# Minibinder variants against bacterial adenylyl-sulfate kinase

The target is bacterial adenylyl-sulfate kinase: MTQESRGCTIWLTGLSGAGKSTISTHLVPLLKERGCKVEVLDGDIVRTNLSKGLGFSKEDRDTNIRRIGFVCHLLTRNGVFVIAAAISPYRSVREENRRLIKDFVEVYVKASLETCIERDVKGLYKKALAGEIKSFTGVSDPYEPPENPELICDTEHESPAESAQKIIRKLEELGYIMKDSREFHNAEGSNQRDGKAAAQMPNLVDRIKG

Starting minibinder: MKKEQTDKEFYELIEEFLENILQFILKNRPNMTKEHRKELKKKIKEFNKKSDVYLKLDDDATLYIYFDPEKYEEEE

All structures and outcomes described here are computed predictions, not measurements.

## Candidate 1: F67Q

For F67Q, the predicted outcome is a loss of affinity. Binder F67 lies in the loop after strand 2, where its ring rests against target L41, R67, I68 and V71. With glutamine there, the binder cannot be placed reliably on the target. A polar amide is probably a poor substitute for a phenyl ring in these largely nonpolar surroundings. The starting sequence remains the working design.

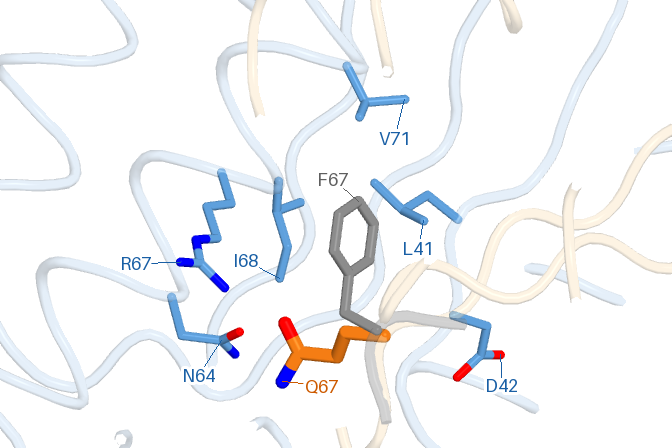
F67Q with target L41, D42, N64, R67, I68 and V71, showing the old side chain in gray, the new one in orange and target residues in blue. Dashes in these pictures mark polar contacts in a single prediction; the discussion ignores those that don't recur across predictions.

## Candidate 2: F67P

In models of the complex, the F67P variant binds less favorably than the working design, and is set aside. Again, no dependable binding mode emerges. Proline is nonpolar, but likely too compact to reach across the patch that phenylalanine covers. It also restricts the backbone and lacks an amide hydrogen, which may disturb the end of the strand.

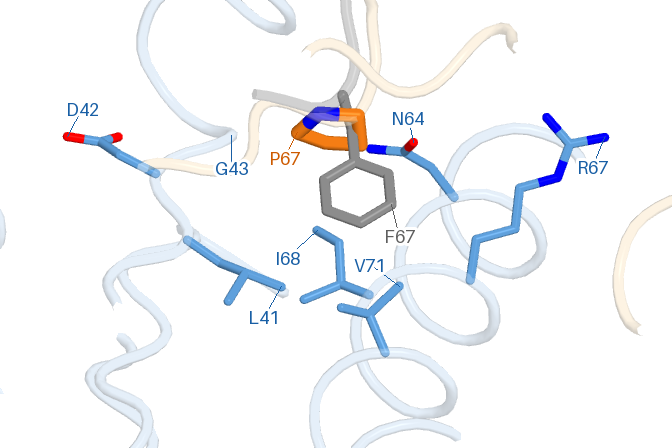
F67P with target L41, D42, G43, N64, R67, I68 and V71.

## Candidate 3: Q5L+I14M

For the binder carrying Q5L+I14M, predicted association is favored over the working design. Binder Q5, in the loop before helix 1, has no lasting target contact, whereas L5 forms a backbone hydrogen bond to target R67. In helix 1, binder I14 meets target F70, and the longer, flexible M14 reaches V71 as well. Elsewhere, binder F17 settles against target L75, while binder K71 approaches the like-charged target K122.

Broader nonpolar packing plausibly outweighs that repulsion, although the contributions of the two mutations cannot be separated. Both enter the working design.

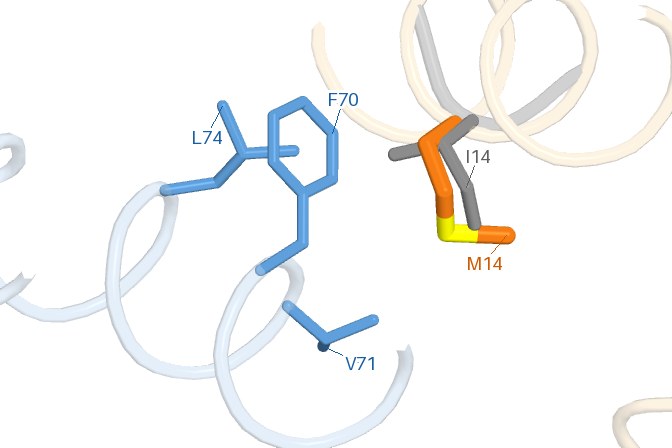
I14M with target F70, V71 and L74.

## Candidate 4: F67Y

All told, the F67Y variant is predicted to bind much more weakly. In the working design, binder F67 fits against target L41, G43, R67, I68 and V71, and its backbone hydrogen-bonds to that of target D42. Tyrosine adds only a hydroxyl, yet leaves the binder's placement uncertain. The site may have little room for this group, or poorly repay the cost of stripping water from it. F67 stays.

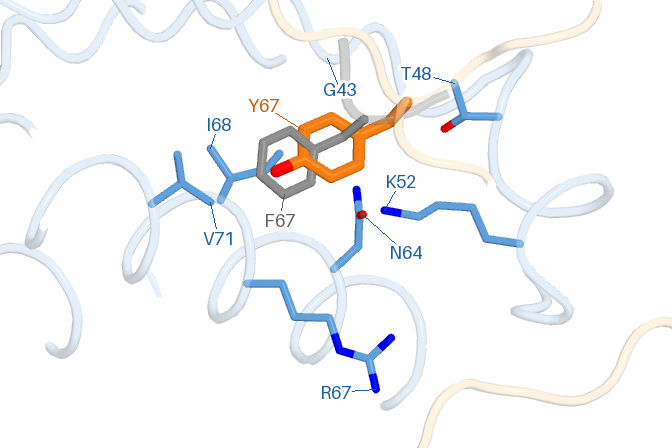
F67Y with target G43, T48, K52, N64, R67, I68 and V71.

## Candidate 5: E4H+D7A

The E4H+D7A variant roughly keeps its predicted affinity. In the binder's opening loop, H4 grazes target R47, where E4 has no steady partner. In helix 1, alanine removes the salt bridge from binder D7 to target R67, and binder L5 loses its hydrogen bond to the same arginine. Either these polar links contribute little, or H4 offsets their loss. Neither mutation is carried forward.

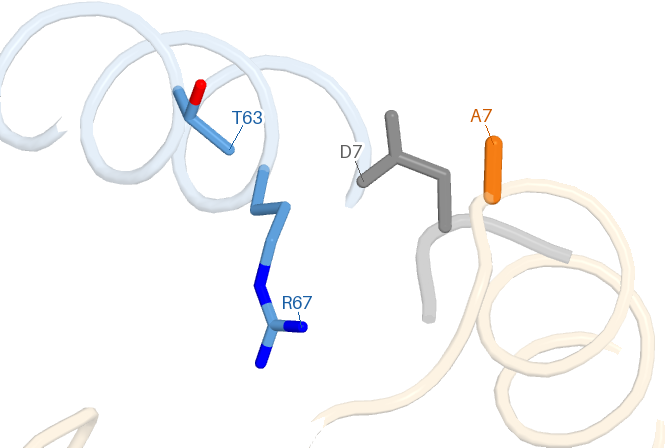
D7A with target T63 and R67.

## Candidate 6: R29V

The modelled complex bearing R29V is likely far looser than that of the working design. Binder R29, in the loop after helix 1, only brushes target K37 and V38, but the valine variant has no trustworthy bound arrangement. Such light contacts do not explain so large a loss. In the starting model, however, R29 forms a salt bridge with target E39, so its charge and reach may matter. R29 is retained.

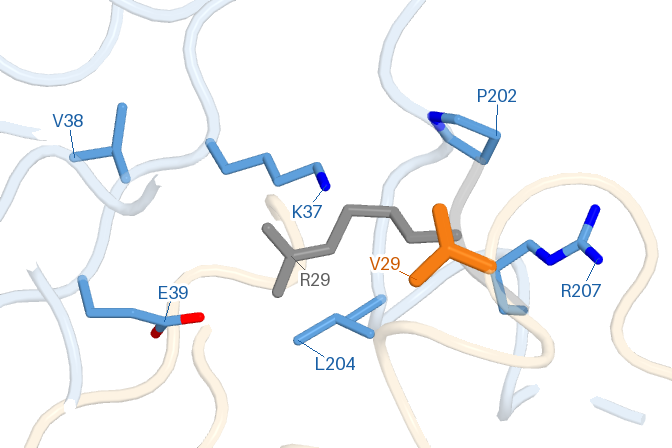
R29V with target K37, V38, E39, P202, L204 and R207.

## Candidate 7: F67W

For F67W, the prediction is a large loss of affinity, and the mutation is dropped. The packing of binder F67 between the target's L41 strand and I68 helix gives way to an unresolved binding mode. Tryptophan is aromatic but considerably bulkier. Taken with glutamine, proline and tyrosine, it suggests that the site selects for size and shape as well as nonpolar character.

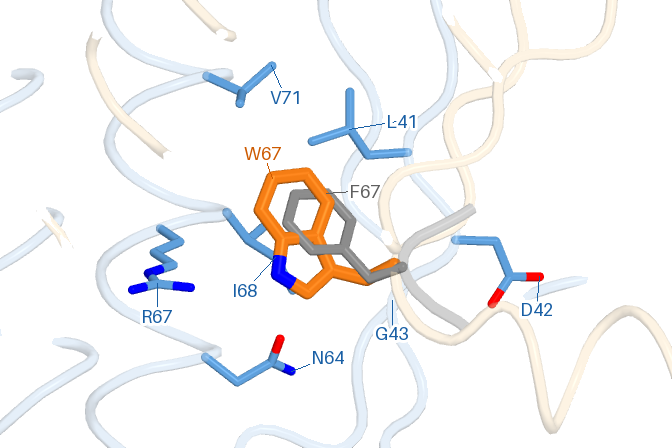
F67W with target L41, D42, G43, N64, R67, I68 and V71.

## Candidate 8: D7H+L63F

In the computed complex, D7H+L63F binds far less favorably than the working design. Beforehand, binder D7 pairs with target R67, while binder L63 in strand 2 lies against target E39 and makes backbone hydrogen bonds to E39 and V40. The variant's position is too uncertain to assign contacts.

Because E4H+D7A tolerates losing the aspartate, a bulky ring disturbing the strand pairing is a reasonable suspicion, but histidine could also be responsible. Both mutations are discarded.

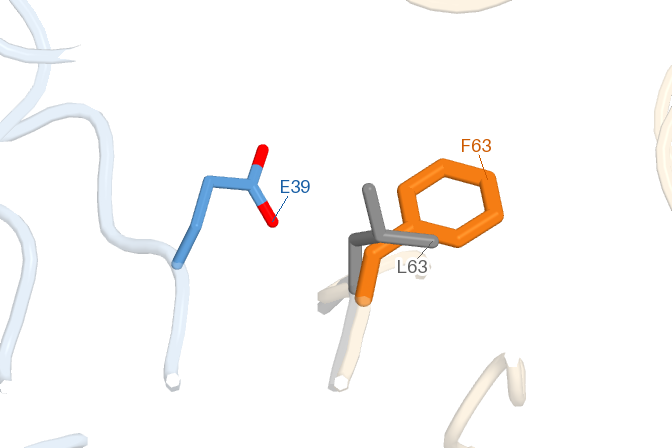
L63F with target E39, the variant being laid onto the earlier design's pose.

## Candidate 9: D60K

With D60K, predicted association is disfavored relative to the working design. This binder loop position keeps its backbone hydrogen bond to target K32, but binder M14 loses contact with target V71. Placing one lysine near another may introduce repulsion, and the reduced helix packing may add to the cost. D60 stays.

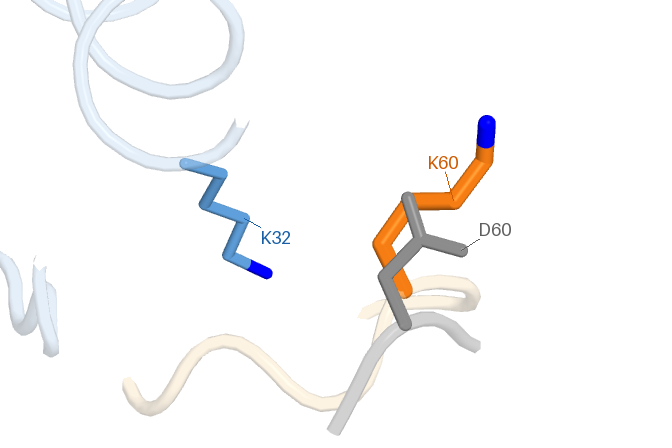
D60K with target K32.

## Candidate 10: L18E

Overall, the L18E variant is expected to bind more strongly. Binder L18, in helix 1, only skims target R77 and N78. Glutamate forms a salt bridge with R77, hydrogen-bonds to N78 and lies along target L74. Binder F10 also gains contact with target V71.

Glutamate appears to suit this boundary between nonpolar and polar surface: its methylene groups supply packing while its carboxylate engages partners that leucine cannot. L18E joins the working design.

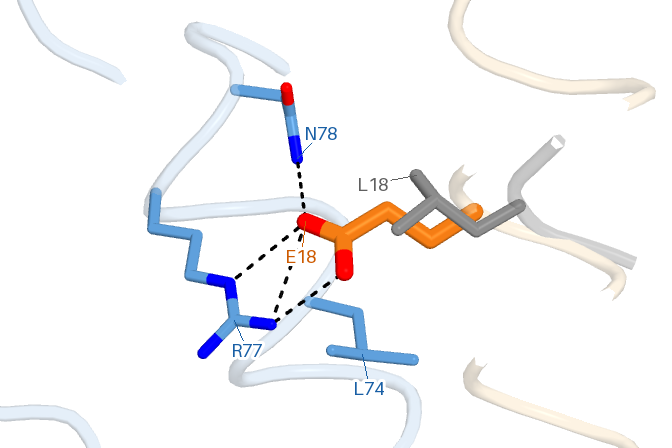
L18E with target L74, R77 and N78.

## Candidate 11: I25L

The I25L variant gains predicted affinity and is carried forward. Binder I25, late in helix 1, has no persistent target contact, and L25 only just reaches target E39. Its binder neighbor L26, however, now packs against target V80. The benefit may be indirect, since leucine lacks isoleucine's branch next to the backbone and generally fits a helix more easily.

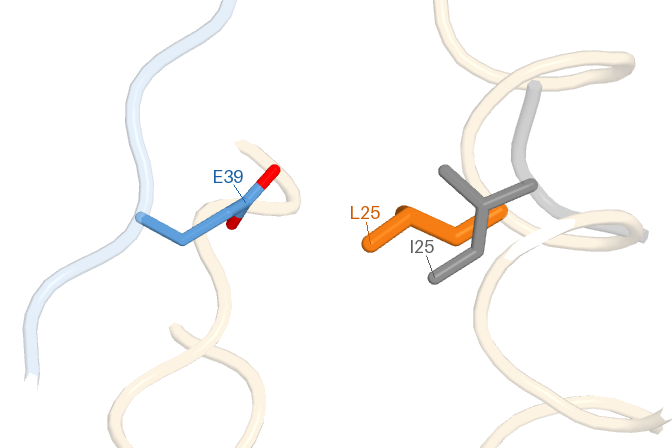
I25L with target E39.

## Candidate 12: A61D

The complex bearing A61D is predicted to be tighter than that of the working design. Neither alanine nor aspartate at this position in binder strand 2 holds a contact with the target, and adjacent binder D60 loses a salt bridge to target K32. The contacts do not account for the gain. A61D is adopted.

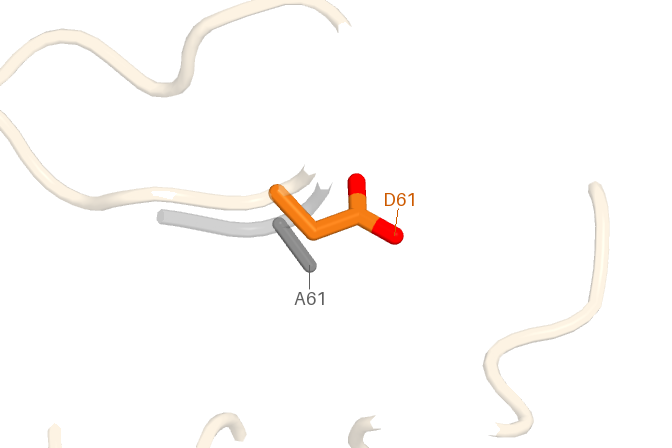
A61D, with no target residue close enough to be drawn.

## Candidate 13: M14W

For M14W, the predicted outcome is essentially unchanged affinity. Like methionine, tryptophan in binder helix 1 covers target F70 and V71. Binder F10 picks up contact with target V71, but binder D52 loses its salt bridge to target R67, and binder D68 its hydrogen bonds to target T48 and the R47 backbone. Added packing and lost polar links may cancel. The working design keeps M14.

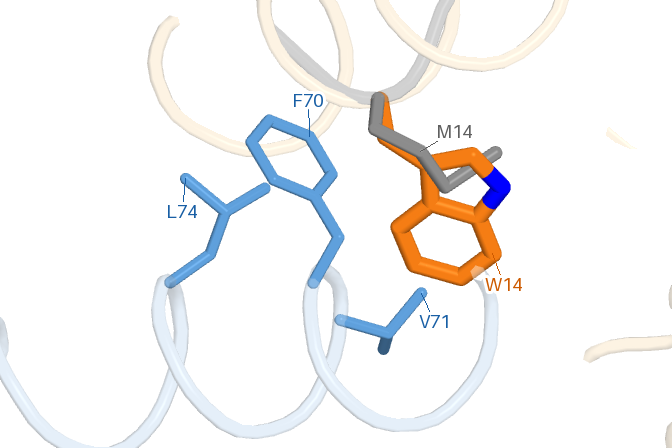
M14W with target F70, V71 and L74.

## Candidate 14: F67Y

Modelled in the updated background, F67Y binds far less favorably than the working design. This time its contacts can be read. Binder Y67 keeps the backbone bond to target D42 and the packing on R67 and I68, but exchanges target L41 and G43 for I45 and N64, hydrogen-bonding to the latter.

The rearrangement spreads. Binder M14 moves from target V71 to L74, and binder I65 and P69 gain target V71 and I45, respectively. Binder D68 loses its hold on target I45 and the R47 backbone. The hydroxyl seems to displace the ring at a cost the new contacts cannot repay, and F67 is kept.

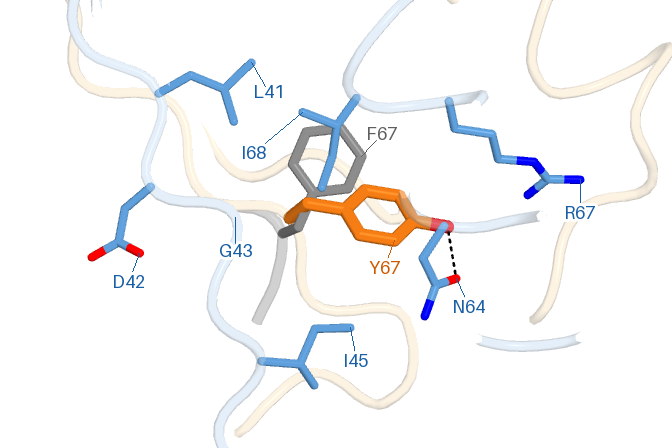
F67Y with target L41, D42, G43, I45, N64, R67 and I68.

## Candidate 15: D60S

For the binder carrying D60S, predicted association is on par with the working design. Aspartate and serine in this loop both make only glancing contact with target K32, while binder F10 and P69 gain packing on target V71 and T48, respectively. A negative charge seems dispensable in this background, although lysine was disfavored earlier. D60S is not adopted.

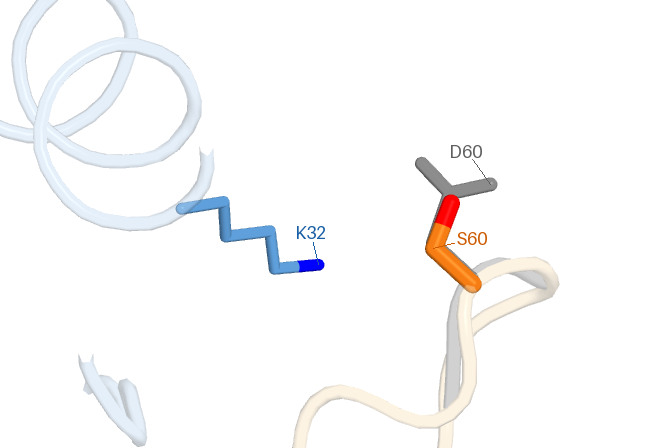
D60S with target K32.

## Q5L+I14M+L18E+I25L+A61D

The best design overall carries these five mutations. It is predicted to bind far better than the start, and its interface is modelled with confidence.

Final sequence: MKKELTDKEFYELMEEFEENILQFLLKNRPNMTKEHRKELKKKIKEFNKKSDVYLKLDDDDTLYIYFDPEKYEEEE

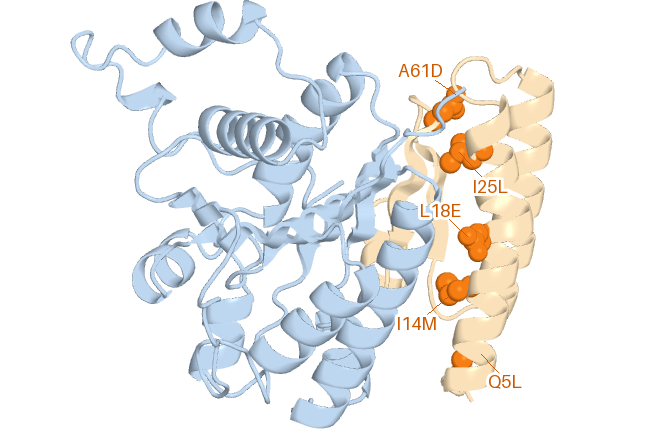
The whole final complex, with the target in pale blue, the binder in pale orange and side chains that differ from the start as orange spheres.

## What the target wants from a binder

The predictions favor a binder that pairs a strand with the target's strand and lays a helix along the neighboring target helix. The backbones of binder L63, I65 and F67 hydrogen-bond along target E39 to D42. Phenylalanine is preferred at binder position 67 over every replacement tried, even tyrosine.

On helix 1, the models favor large, mostly nonpolar side chains at binder positions 10, 11, 14, 17 and 22, facing target R67, F70, V71 and L75. Position 14 accepts methionine or tryptophan. At the polar margins, they favor binder E18 beside target R77 and N78, and binder R29 near target E39. Leucine at binder position 25 and aspartate at 61 are also preferred, despite little or no direct contact.

The predictions argue against replacing binder F67, shortening binder R29 to valine, placing lysine at binder position 60 beside target K32, and combining D7H with L63F.